Nanobody design against an archease domain-containing protein

The target is an archease domain-containing protein from Candidatus Kaiserbacteria.

Target sequence: MSYSFHEHTADVRMHVESKSFPALFRQSLLGVFEFLRPIALPPKVEHTIDVRSPDSSALLVDFLNEALSQALANKETYDSVQFLSLHSGALRAKLRGHRISSFGEDIKAITYHEAKVQQDEKGVWHAHIVFDI

Starting nanobody, numbered sequentially along the chain: QVQLQESGGGSVQAGGSLKLSCAASGRTLSDYSVGWFRQAPGQDREFVATILLNGITIYADSVKGRFTISRDNAKNTGYLQMNSLKPEDTAVYYCAATRPLRGRVGPNKRYWGQGTQVTVSS

The predicted pose of the binder on its target:
Amino acid sequence: MSYSFHEHTADVRMHVESKSFPALFRQSLLGVFEFLRPIALPPKVEHTIDVRSPDSSALLVDFLNEALSQALANKETYDSVQFLSLHSGALRAKLRGHRISSFGEDIKAITYHEAKVQQDEKGVWHAHIVFDI
Amino acid sequence: QVQLQESGGGSVQAGGSLKLSCAASGRTLSDYSVGWFRQAPGQDREFVATILLNGITIYADSVKGRFTISRDNAKNTGYLQMNSLKPEDTAVYYCAATRPLRGRVGPNKRYWGQGTQVTVSS
């Protein structure tokens, strides 16, 4: 029965291109929160996060999930990030944004399924990320 | 307020192609993310694809590799190229324009077109 599956486990795929590794992470974060369609409130917020992962693809997934987890727990949206450090397996970052009243869309998780971070022959960075919505 | 009008729908055999257009008026589309949604009879409206201001594209898994979203800001128009169409793609397709916050407070307002019918026969 596929109808129940679609009501609980829809997937979408995001593709991000950027000129640098930090910009790839920044743009991916912005894509997630733009997809969510927040209703932002005036109070500003800031959080520092630390993420460690086995490789760059996992690092992006773990970074996005940490940001999503913070946003859902605290009712916040993020529209900028400052990387204090960013390497292939670890990052420390400040997330900045606003309190929200609600999101217009839902993301259950950023998945590791087919997640890929790579640099192409022209030096352009690519991320392919699957959301479970 | 931005006003949206879809065109390019119609009937096609399975395996065929259609290109949908979403013409915007009243406001420049360059300030909006453009999305496509669809609704089959008796079903909820389903996300198909979006192209964000920075060029990020997001697709439903069901249309990956078959559909391509694009925009032409000079023509104030968004597009959805649909290839390898299947009977399950039959639906009314809606264009949506969403004004992203980009550091502003308030809602992420979304505006809808009237829809265009796509019918894929086997």

All statements about binding rest on computed assessments of predicted structures, with nothing measured.

The first candidate, G55N+P107D, is predicted to bind much more tightly and becomes the parent, the design on which further changes are made. In CDR3, Asp107 rests against target Ile39 just as the proline did. In CDR2, Asn55 has no steady contact, like the glycine before it. Binder Ser33 even loses its hydrogen bond to target Glu34, so the contacts do not explain the gain.

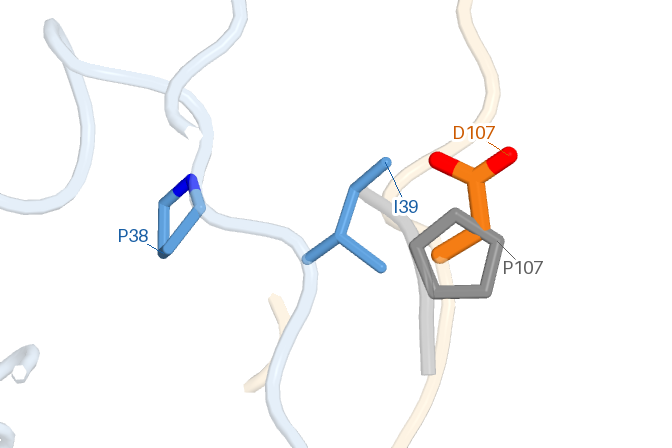
P107D beside target Pro38 and Ile39, with the old side chain in gray, the new one in orange and target residues in blue. Here and below, any dashes link polar atoms that lie close in one sampled model; some don't hold up in repeat predictions, and the text doesn't count them.

With I56F+I58V+G106S+R110F, predicted affinity is far lower. The candidate cannot be placed reliably on the target. In the parent, Ile56 and Ile58 cover a largely hydrophobic patch including target Val12, Met14, Val16 and Phe35. Enlarging one and shrinking the other may spoil that fit, though the CDR3 changes could also contribute.

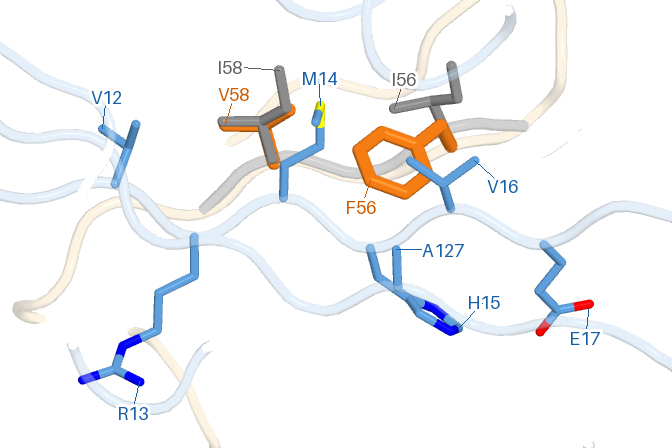
I56F+I58V laid onto the parent's pose, with target Val12 through Glu17.

L52S+P100A makes the modelled interaction much weaker. Binder Leu52 lay against target Gly31 and Glu34, and binder Pro100 against that same glutamate. Ser52 only grazes it and Ala100 has no stable contact, which suggests that the smaller side chains leave this helix poorly covered.

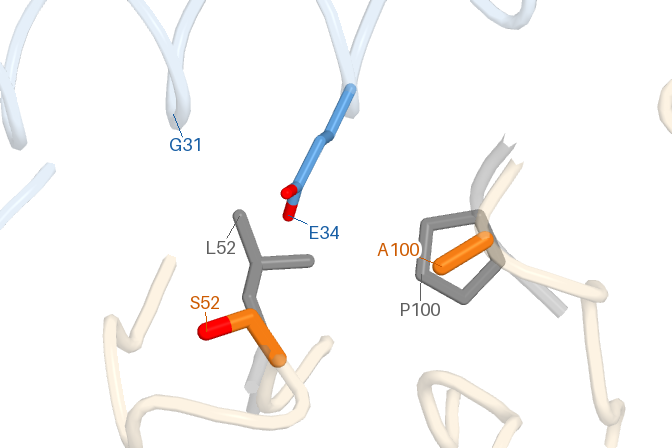
L52S+P100A with target Gly31 and Glu34.

The modelled interface improves with T57F+L101V, and both changes carry forward. Phe57 keeps the backbone hydrogen bond to target His15 and adds packing against His15 and Glu17, as suits a broad ring lying over a strand. Val101 stays on target Pro38 and trades contact with Ala40 for a backbone hydrogen bond to Glu34. Binder Asn55 now hydrogen-bonds to the backbone of target Glu17, while binder Asn54 loses its bond to target Gln27. Longer pairing with the strand may explain the gain, but neither change is tested alone.

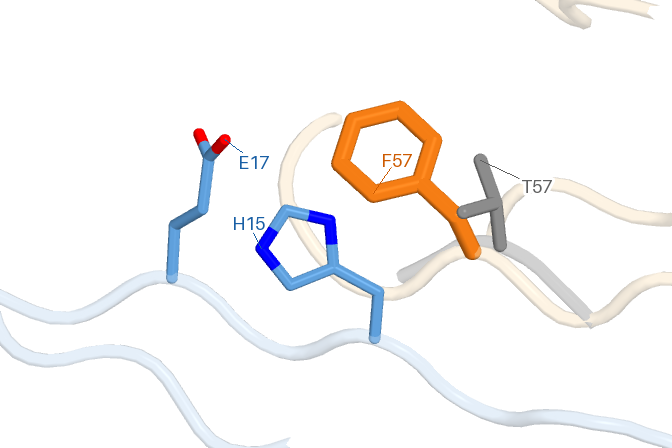
T57F with target His15 and Glu17.

N55S+G106M+N108E+R110W is predicted to be very harmful. Ser55 keeps the backbone pairing with target Glu17 but loses asparagine's additional hydrogen bond and packing there. Met106 and Glu108 give up backbone hydrogen bonds to target Ala40 and Arg37, and binder Arg102 loses its salt bridge to target Glu34. Both loops appear to be less well anchored.

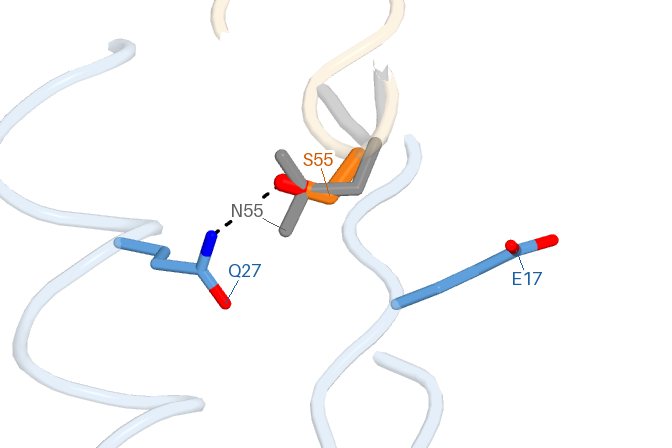
N55S with target Glu17 and Gln27.

For N55K+Y59P+R102Y+G103D, predicted affinity is much lower, and no dependable pose emerges. Proline lacks an amide hydrogen and could disrupt the backbone pairing of binder Tyr59 with target Arg13. The CDR3 changes remove a positive charge and add a negative one near target Glu34 and Asp79, which may also be unfavorable.

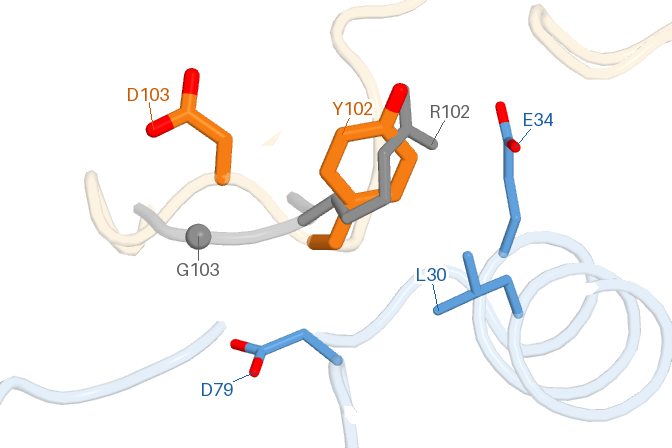
R102Y+G103D with target Leu30, Glu34 and Asp79.

The candidate L52R+F57P+T98L+D107P is predicted to bind far more weakly. Its position on the target is uncertain, so any explanation comes from the parent. Pro57 removes the ring beside target His15 and may break the backbone pairing there, while Arg52 may be too long for the space against the target helix.

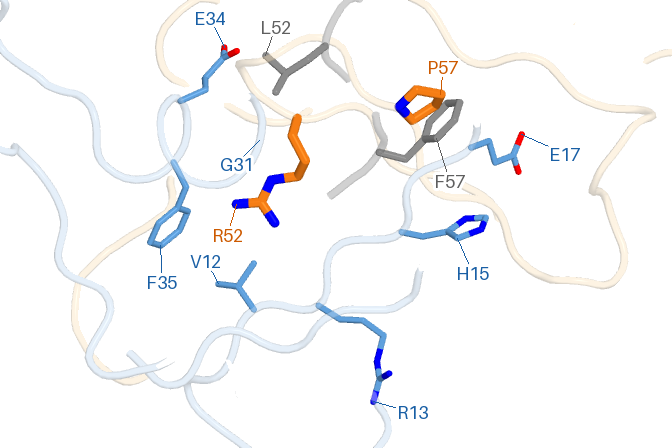
F57P+L52R near target His15, Glu17, Gly31, Glu34 and Phe35.

With F57L+R104A, the modelled interface deteriorates sharply. Leu57 retains the backbone bond to target His15 but loses the packing on His15 and Glu17, and binder Asn55 lets go of that glutamate too. Binder position 104 hardly meets the target before or after, so the lost ring is the likelier cause.

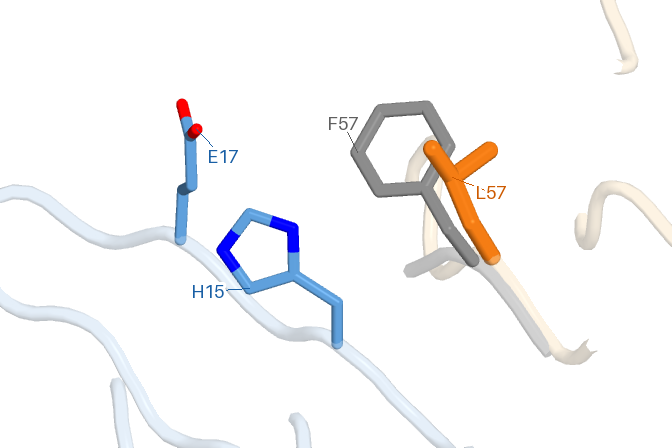
F57L with target His15 and Glu17.

I56L+R104F is predicted to be strongly harmful. Leu56 still meets target Met14, Val16 and Gly31 but no longer Gln27. Phe104 gains packing on target Leu41 and Pro42, so added contact is no guarantee of improvement. Isoleucine's branching may suit the strand better, or the loss of Arg104 may matter in a way the contacts do not show.

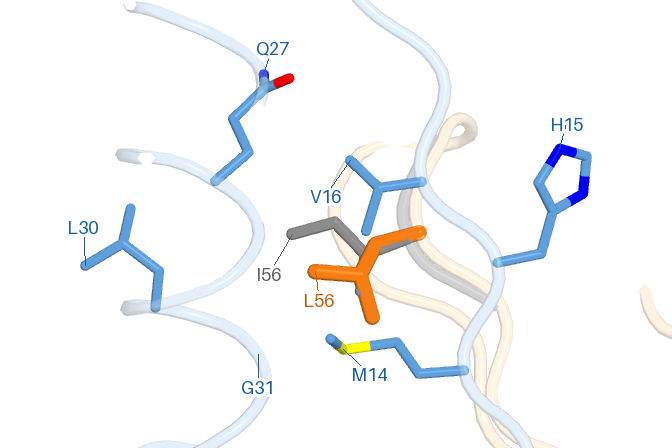
I56L among target Met14, Val16, Gln27 and Gly31.

N55G+V101L restores two starting residues, and the modelled interaction gets much weaker. Gly55 keeps only the backbone pairing with target Glu17, losing the other contacts there and the parent's hydrogen bond to target Gln27. Leu101 loses the backbone bond to target Glu34, and binder Gly103 its bond to target Asp79. Either loop could account for the drop.

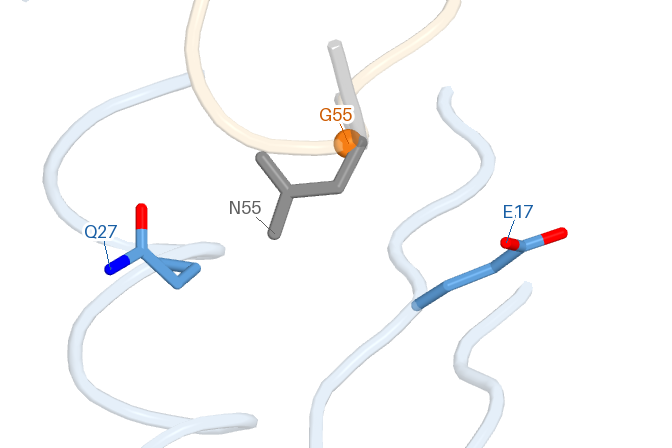
N55G with target Glu17 and Gln27.

Predicted affinity is also far lower for N55G+R110S, which has no reliable pose. The parent's Arg110 lies against target Arg37 despite their like charges. Serine would relieve that repulsion but probably forfeit the packing, and the Asn55 side chain is again missing.

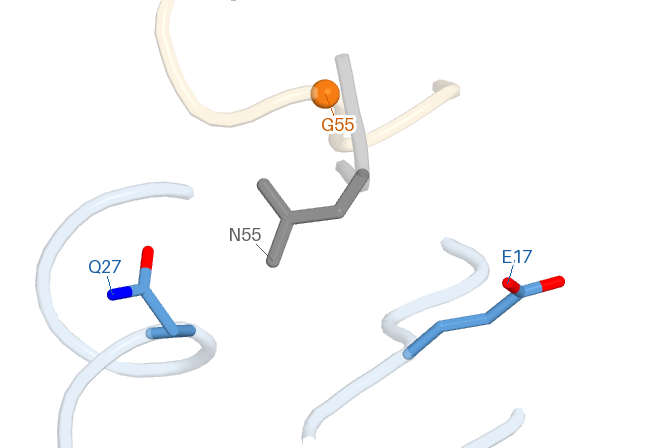
N55G beside target Glu17 and Gln27.

L52K+Y59I is predicted to bind much more weakly, with no settled placement on the target. Lysine might seem a match for target Glu34, but the parent's Leu52 serves as a packing contact that a long, charged chain may not replace. Ile59 could also disturb the backbone pairing with target Arg13.

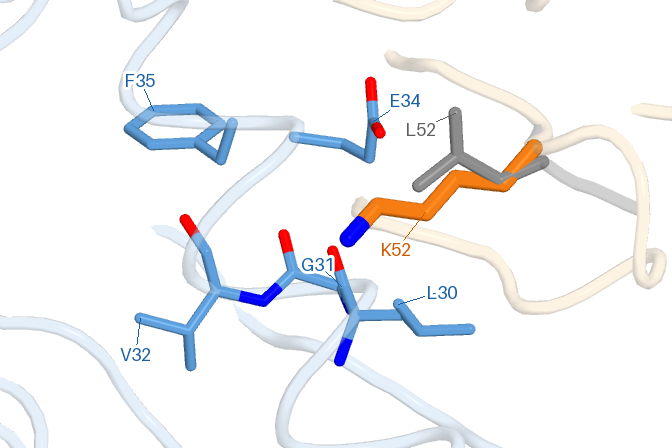
L52K laid onto the parent's pose, near target Gly31, Glu34 and Phe35.

L52V+T98S+R102S+N108T is predicted to be helpful, and this candidate becomes the parent. Val52 preserves the packing on target Glu34, and Ser98 hydrogen-bonds to target Arg37, which threonine only brushed. Ser102 gives up arginine's salt bridge to target Glu34 and its packing on Leu30 and Asp79, but makes a backbone hydrogen bond to Glu34. Thr108 keeps the backbone bond to target Arg37. Compact residues may let CDR3 settle more closely, although no single change can be credited.

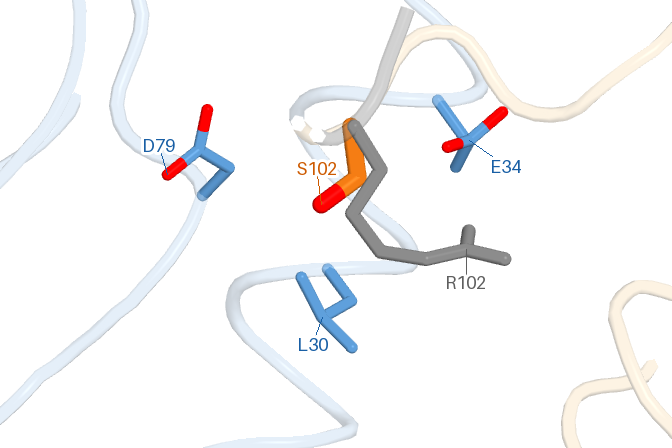
R102S with target Leu30, Glu34 and Asp79.

The modelled interaction gets weaker with I56L+P100R. Arg100 makes fuller contact with target Glu34 than proline did, but forms no salt bridge. Leu56 again loses target Gln27, adding to the suspicion that this site prefers the shape of isoleucine.

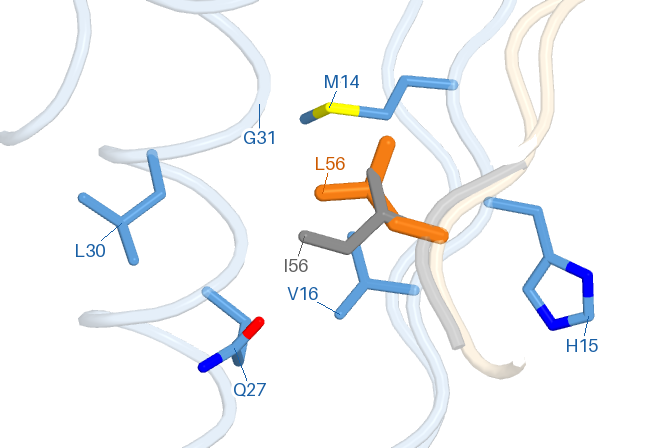
I56L with target Met14, Val16, Gln27 and Gly31.

S98H+D107M lowers predicted affinity. His98 hydrogen-bonds to target Glu34 in place of serine's partner Arg37, while Met107 sits on target Ile39 as aspartate did. Histidine's bulk or the lost negative charge may be responsible, but the contacts leave this open.

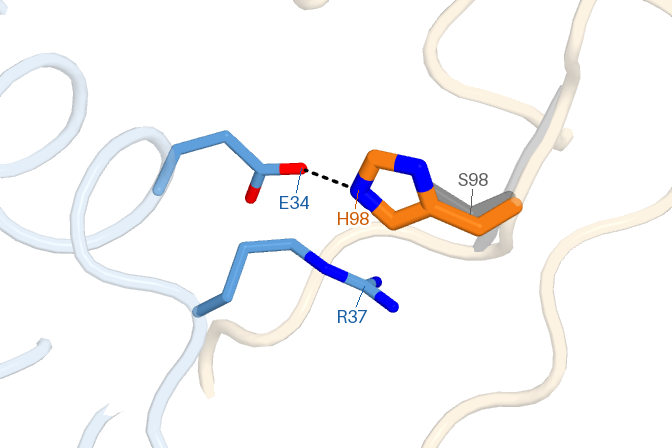
S98H with target Glu34 and Arg37.

With I56V+G103K+V105F+R110Y, the modelled interface deteriorates. Val56 no longer reaches target Gly31, Lys103 loses glycine's backbone bond to target Asp79, and binder Ser102 loses its bond to target Glu34. Phe105 extends its packing to target Ala40 and His98, and Tyr110 meets target Arg37 without charge repulsion, but these apparently do not compensate.

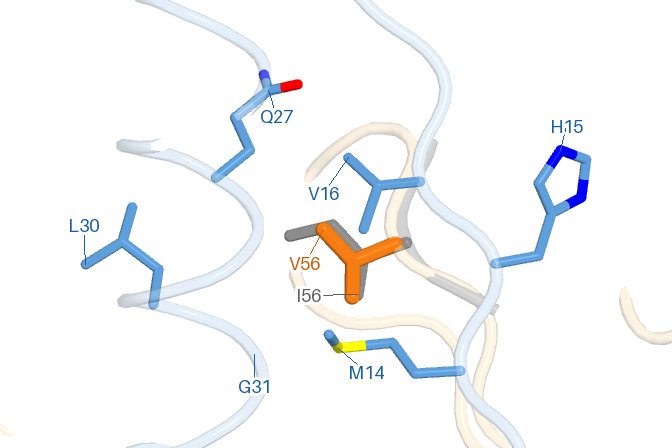
I56V among target Met14, Val16, Gln27 and Gly31.

The best design overall carries L52V+G55N+T57F+T98S+L101V+R102S+P107D+N108T. It is predicted to bind far more tightly than the starting nanobody, and its interface is modelled with confidence.

Final sequence: QVQLQESGGGSVQAGGSLKLSCAASGRTLSDYSVGWFRQAPGQDREFVATIVLNNIFIYADSVKGRFTISRDNAKNTGYLQMNSLKPEDTAVYYCAASRPVSGRVGDTKRYWGQGTQVTVSS

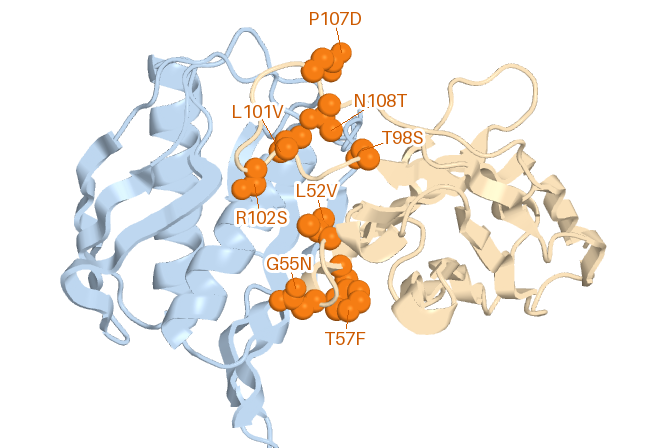
The whole final complex, with the target in pale blue, the binder in pale orange and side chains that differ from the start as orange spheres.

The predictions favor a binder that pairs its backbone with the target strand from Asp11 to Glu17, using binder positions 55, 57, 59 and 61. Along this stretch they favor asparagine at 55 for its extra hydrogen bonds, isoleucine at 56 between strand and helix, and an aromatic ring at 57. Binder Phe47 and Ile58 supply hydrophobic cover for target Phe35, while binder Asp61 and Lys64 form salt bridges to target Arg13 and Glu114.

Around target Glu34 and Arg37, the preferred binder residues are compact: hydrophobic at 52 and 101, and small and polar at 98, 102 and 108. Binder Gly103 and Gly106 provide backbone bonds to target Asp79 and Ala40, and binder Val105 and Asp107 rest on the target loop from Ile39 to Pro42. The predictions argue against prolines in the paired strand, serine or long cationic residues at 52, and replacing Asn55, Ile56, Phe57 or the CDR3 glycines. Every candidate combines several changes, so each of these single-position preferences remains an inference.